# Editing a minibinder against a type II secretion system protein

The target is a type II secretion system protein from a Marinimicrobia bacterium.

Target sequence: MKKTLIKYLGKNSGQSLAEFAVITAMMATFIATASAKLSDMMEGSKVRKAEEEMDKILIQAQNFYQETATQEGRGRFPGQDKYNMAVGGYTSELELIDDIQLFETFDSEIGANWCSIFGIDHEKAPMPAGSFFENDTVVAEDVCNACPETRFPGHEDWLYKFGGEAMGSPFQDGHFIYAVIPGSGSGDDAEPPILYIADSENPKFLNKMLQF

Starting binder: EPPYIVTRQFIDRNEEGNVLFIVKRSDGLYDIVIADKDGNVLYQLEDFESYDEALEEAIELLAAQ

Modelled complex:
Amino acid sequence: MKKTLIKYLGKNSGQSLAEFAVITAMMATFIATASAKLSDMMEGSKVRKAEEEMDKILIQAQNFYQETATQEGRGRFPGQDKYNMAVGGYTSELELIDDIQLFETFDSEIGANWCSIFGIDHEKAPMPAGSFFENDTVVAEDVCNACPETRFPGHEDWLYKFGGEAMGSPFQDGHFIYAVIPGSGSGDDAEPPILYIADSENPKFLNKMLQF
Amino acid sequence: EPPYIVTRQFIDRNEEGNVLFIVKRSDGLYDIVIADKDGNVLYQLEDFESYDEALEEAIELLAAQ
């Protein structure tokens, strides 16, 4: 507590001591054992490498979104035909968070809701033994009534953004996976889609999301 | 111009449905954020210089319980 307060005051963050006390109390409502797991992962060189690779994936996703916004009038992510199409099995962020909190180690039932970013057939990004991810886009049922029946092969768009060369996870049992929460609405009230990416080594702790 | 969220990382969800994130801002700084189930920010610690600093603080706050 004292060490944390001194650290906070030294950062010039603009937060008050009262605000710090409130967030400290709110942090008590979360699972304390997660801190040991995060600490172990933070010291790992493979965790840092996976984070760097996921950042590169998000940069290319942002570029793809901007390109499609310019060329098509509304941004989308790889694997989507339109901004309101799901990729993977989730229709809302709450559904995804319900699953990801249980996704510390690979689980095929949860994994079936995620798609391989670069596909499962690349030597640089092999499918981990005992794992299953979709090689093509998965659309949750009843998410988009106007979406076409034909699914896009999202991994082809991802590979194109990376010059045809897949990136493998630094973990032997890892694989880069993604899901897109569909956008909604129209015109000025439209909500953009949300992209989640993860490393299948430990998606609960090795995840990032891009939201506009 | 105020910064906006570029990315965020899910850390945990409690029994009340509140979610803990590490957030990367467009200006390259990081925040620790607690949001409710509807996505409204309840509280945050702002302006960490790096992901590692934000994560270390979140770990320390989680461990202090």

Every structure and binding effect described here is computed, and none has been measured.

## The N-terminal loop and nearby strands

Where L20A/E56Q is made in the starting binder, predicted affinity slips. The edits trim a leucine on the second strand and remove a charge from the helix. Neither design can be placed reliably on the target, so there are no contacts to explain the loss. The starting binder remains the parent, the design from which the next mutant is made.

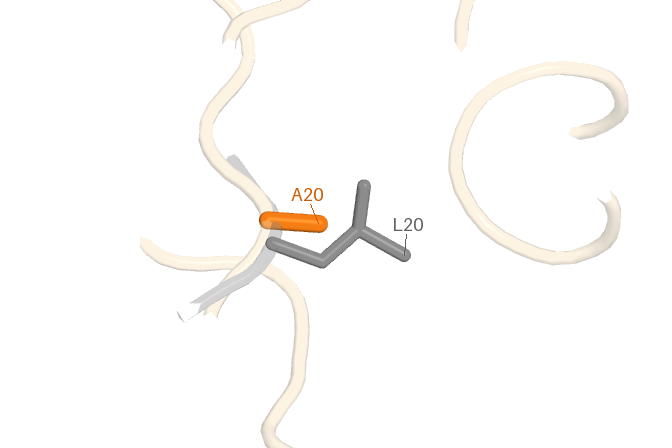
L20A, with the old binder overlaid on the new pose, the old side chain gray and the new one orange; target residues, blue in close-ups, are too distant to appear here. Throughout, dashed lines are the polar contacts of just the one model drawn; the description keeps to bonds found in a majority of the models.

As for I5P, the binder ends up binding far better in the prediction. With isoleucine in this loop it has no convincing placement, whereas with proline it settles onto the target, P5 resting against target Q62, L210 and F212. Proline restricts the backbone and offers a compact nonpolar ring, so it may hold the loop in a shape that suits this patch. This mutant becomes the parent.

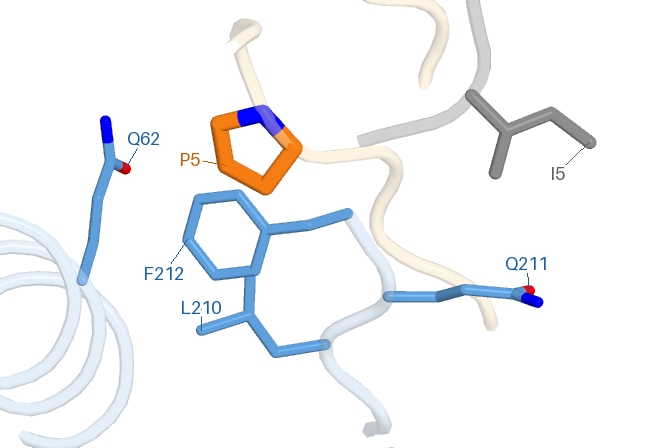
I5P beside target Q62, L210, Q211 and F212, with the old binder overlaid on the new pose.

The modelled interface after P5F/Q44H is plausibly less stable. F5 meets the same target residues as proline. On the fourth strand, Q44 only grazes target Q15 and I23, while H44 lies against target Y8 and N12, hydrogen-bonds to N12 and makes a backbone hydrogen bond with Q15. Binder R8, R13 and V19 also gain packing, though R13 loses a hydrogen bond to target Q101. Added contacts evidently need not help. Losing proline's rigidity could be the cost, but either edit may be responsible, and neither is kept.

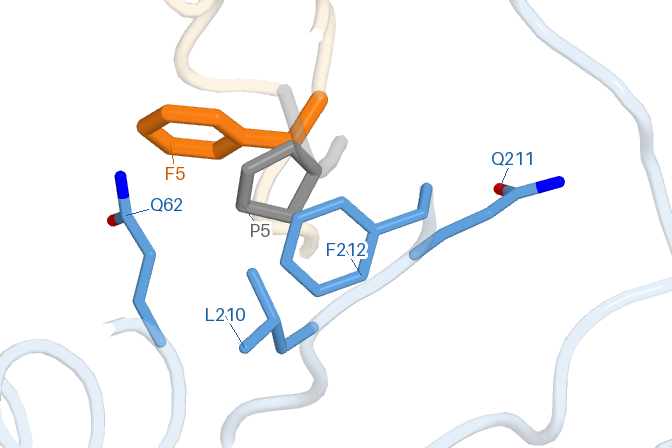
P5F among target Q62, L210, Q211 and F212.

With R8M/L20Q, the binder is predicted to hold the target far more loosely. In the parent, first-strand R8 forms a salt bridge with target E93, hydrogen-bonds to target Q211, and both touches target M209 and pairs with its backbone. Binder L20 sits against target M27 and F30. The mutant has no dependable placement and is dropped. Methionine cannot replace the salt bridge and glutamine is a poor partner for nonpolar side chains, so both edits are suspects.

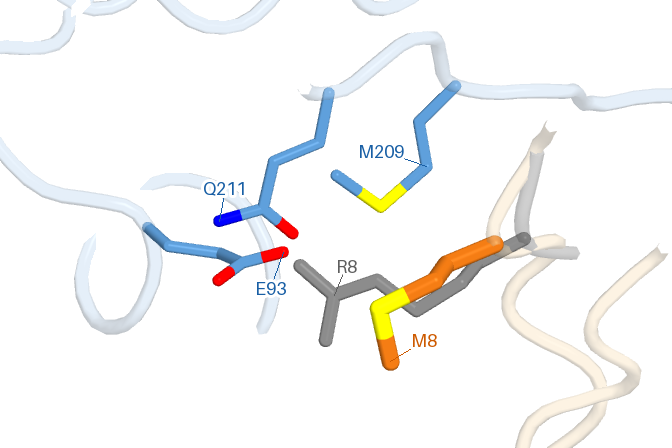
R8M near target E93, M209 and Q211, with the mutant overlaid on the parent's pose.

## Across the sheet and helix

F21W/E57R leaves the design a stronger predicted binder. On the second strand, F21 only skims target E93, I97 and Y196, while the larger W21 packs against target I97. On the helix, position 57 trades a faint contact with target Y8 for one with target F20. Better nonpolar packing by tryptophan is a reasonable explanation, although the charge reversal may also contribute. Both edits pass into the new parent.

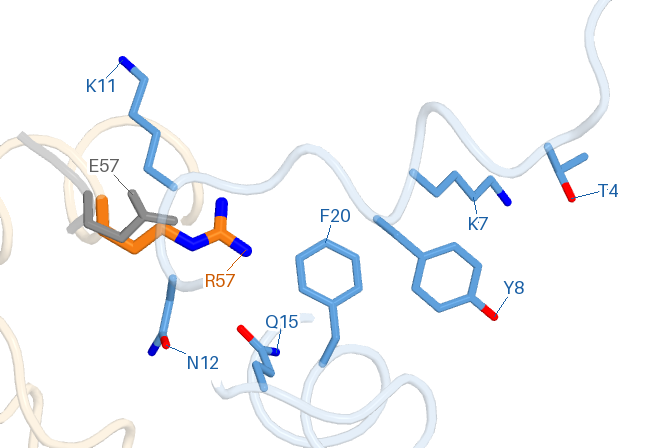
E57R with surrounding target residues, including Y8, K11, Q15 and F20.

The computed result for I11Y/E46D is much weaker binding. First-strand position 11 touches target L38 with either side chain. On the fourth strand, E46 brushes target N12, and D46 brushes target K11, N12 and S13. The larger changes lie elsewhere: the binder shifts, and although its Y43 gains a hydrogen bond to the backbone of target E19, target K204 loses both its packing with binder F10 and its salt bridge with binder D12. The bulkier tyrosine may displace the strand, but that is not tested alone. The parent stays.

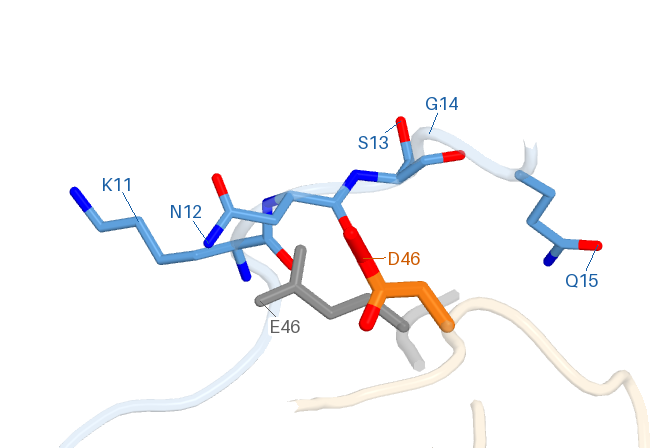
E46D alongside the target stretch from K11 to Q15.

Where P5I/D12T is made, predicted affinity falls steeply. The parent's P5 occupies the target patch of Q62, L210 and F212. Its D12 touches target F30, hydrogen-bonds to target Q101 and the backbone of target I31, and pairs with the charge of target K204. The mutant cannot be positioned with confidence and is discarded. Undoing the helpful proline edit could account for this by itself, so the cost of losing aspartate remains uncertain.

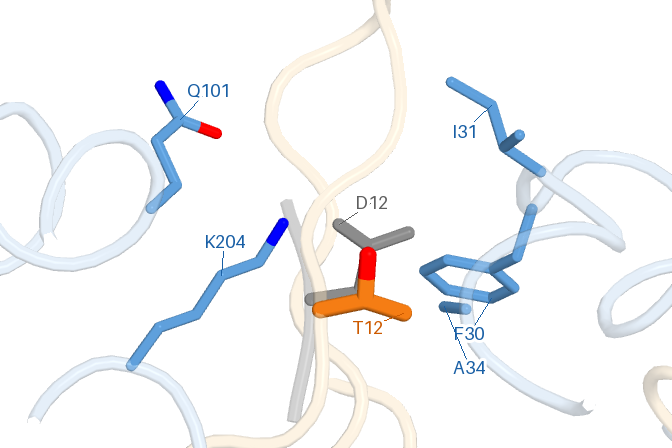
D12T with target F30, I31, A34, Q101 and K204.

As for L20F/R57Q, the binder is expected to bind far worse. L20's packing against target M27 and F30 disappears, as does R57's light touch on target F20, and neither replacement finds a lasting contact. The binder moves, separating its D12 from target F30 and losing R13's packing on target D98 and N14's hydrogen bond to target T29. Phenylalanine may simply not fit where leucine does, despite being nonpolar too. Neither edit is kept.

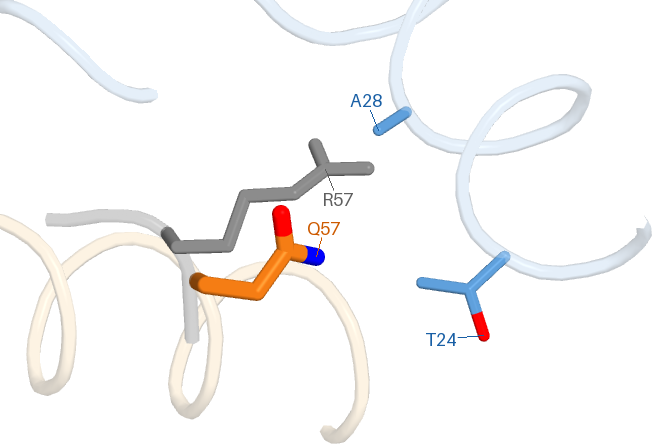
R57Q near target T24 and A28, with the old binder overlaid on the new pose.

After P2L/I59F, the computed interface is plausibly less stable. In the binder's opening loop, P2 touches target Q66, and L2 adds target Y65 and A69. On the helix, I59 lies against target S35, L38 and S39, while F59 keeps L38 and exchanges the serines for target M42. The ring may sit less comfortably against this target helix, but the contacts do not settle the cause. The parent is unchanged.

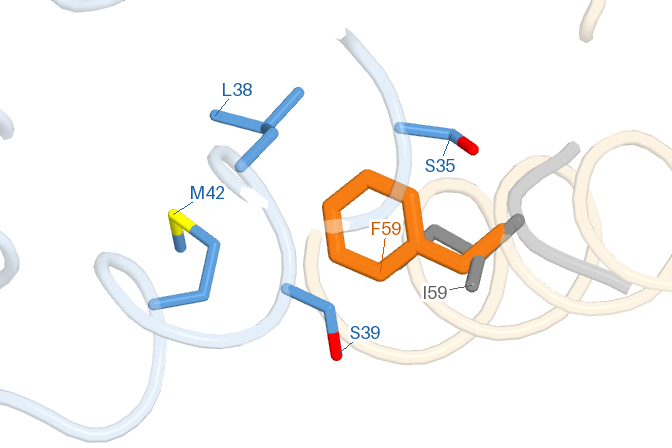
I59F facing target S35, L38, S39 and M42.

With F10L/L20Y, the binder is modelled as gripping the target far more loosely. The parent's F10, on the first strand, nestles among target I97, I100, Q101 and K204 and makes a backbone hydrogen bond with target N207, while L20 covers target M27 and F30. No reliable arrangement emerges for the mutant, which is set aside. Leucine may underfill the first site, tyrosine may crowd the second, or both.

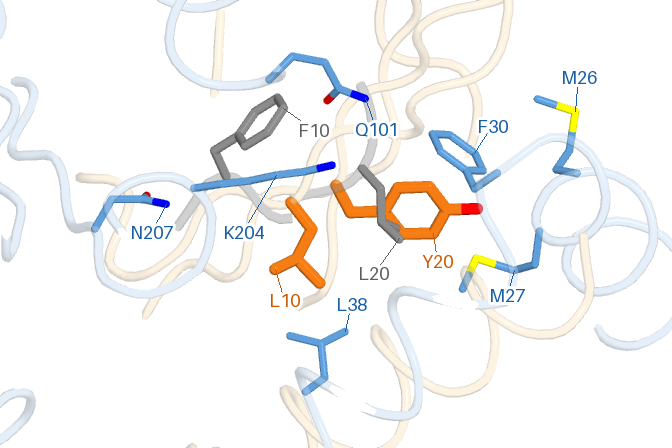
F10L/L20Y with target residues including M27, F30, Q101 and K204, the mutant overlaid on the parent's pose.

K37F/E60D leaves the design a weaker binder by prediction. Loop residue K37 hardly reaches target L94, and F37 packs against it, while helix position 60 has no persistent target contact either way. Meanwhile, binder F10 and D12 again lose their contacts with target K204. A local gain may thus be outweighed by a disturbance elsewhere, and the parent stands.

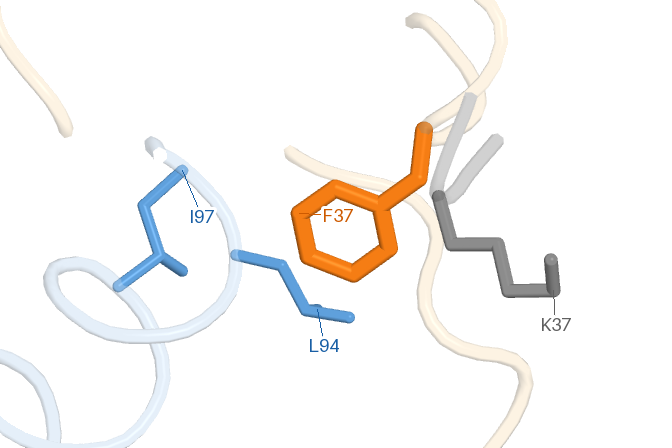
K37F next to target L94 and I97.

## Along the first strand and out to the periphery

Computation gives T7I/E46A tighter binding to the target. First-strand position 7 rests on target L58 before and after, but isoleucine replaces threonine's hydroxyl with hydrocarbon, which should suit a leucine neighbor. Position 46 stays marginal, going from a glancing contact with target N12 to similar ones with target G10 and K11. The gain cannot be assigned to either edit alone, and both join the parent.

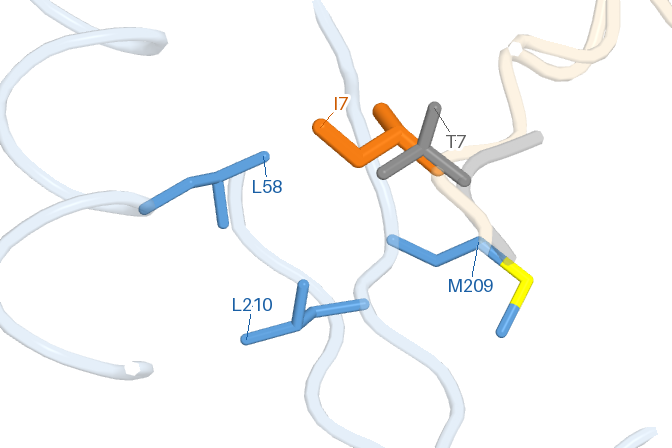
T7I with target L58, M209 and L210.

Where R13N is made, expected affinity drops sharply. On the first strand, R13 lies along target I97 and D98, forms a salt bridge with D98 and makes a backbone hydrogen bond with target Q101. With asparagine, the binder has no trustworthy placement. Because this edit comes alone, the loss belongs to position 13, probably because a short, neutral side chain supplies neither arginine's reach nor its charge. The parent keeps R13.

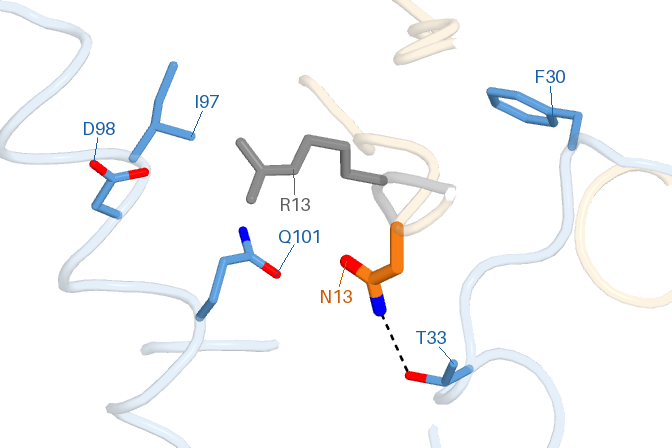
R13N among target F30, T33, I97, D98 and Q101.

As for I11T/L20F, the binder ends up with far worse predicted binding. The parent's I11 meets target L38 and its L20 meets target M27 and F30, whereas the mutant finds no well-defined position and is rejected. Threonine offers less nonpolar surface than isoleucine. L20F has also now accompanied a large loss with two different partner edits, which casts suspicion on it without isolating it.

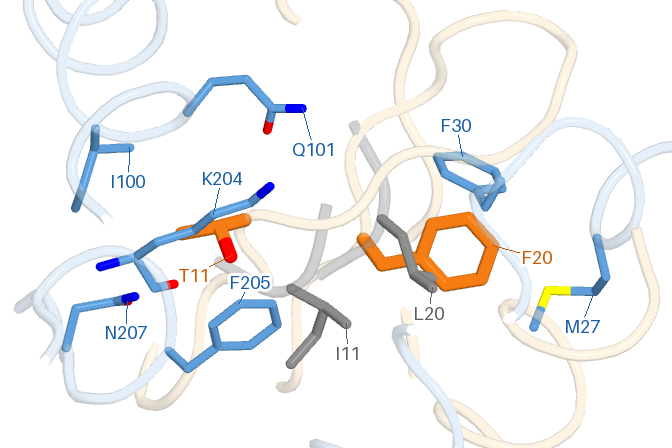
I11T/L20F with target residues including M27, F30, I100 and F205, the mutant overlaid on the parent's pose.

The predicted interface after Y4A/E56Y is plausibly about as stable as before. Loop position 4 makes no sustained target contact as tyrosine or alanine. On the helix, E56 leans on target M42, which Y56 only grazes. Both positions appear tolerant, although opposing effects could cancel. The parent is retained.

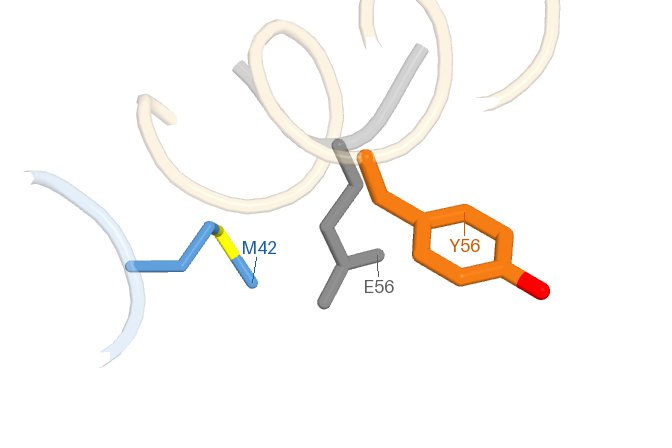
E56Y beside target M42.

## The interface as a whole

The best design carries I5P/T7I/F21W/E46A/E57R. It is predicted to bind far better than the starting binder, with a confidently modelled interface.

Final sequence: EPPYPVIRQFIDRNEEGNVLWIVKRSDGLYDIVIADKDGNVLYQLADFESYDEALERAIELLAAQ

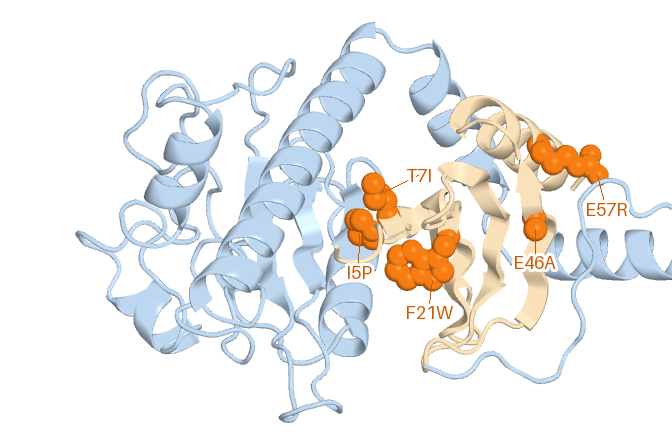
The final complex, with the target pale blue, the binder pale orange and side chains that differ from the start shown as orange spheres.

The predictions favor proline at binder position 5, against target Q62, L210 and F212, followed by a strand whose V6 and R8 pair with the backbone of target Q211 and M209. Along that strand, they favor nonpolar I7, F10 and I11 facing target L58, I97/I100 and L38, respectively. Between and beyond these, binder R8 and R13 reach acidic target E93 and D98, and binder D12 hydrogen-bonds to target I31 and Q101. D12's salt bridge to target K204 is absent from the final model, so it seems dispensable. The evidence is cleanest for P5 and R13, whose positions are each edited alone.

Elsewhere, the favored design sets L20 against target M27 and F30, W21 against target E93, I97 and M209, and the helix's aliphatic L55 and I59 against target L38. The predictions argue against a short, neutral residue at position 13 and against new contacts that come at the first strand's expense. They also favor leaving L20 alone: smaller, polar and aromatic replacements all accompany losses, though always alongside another edit.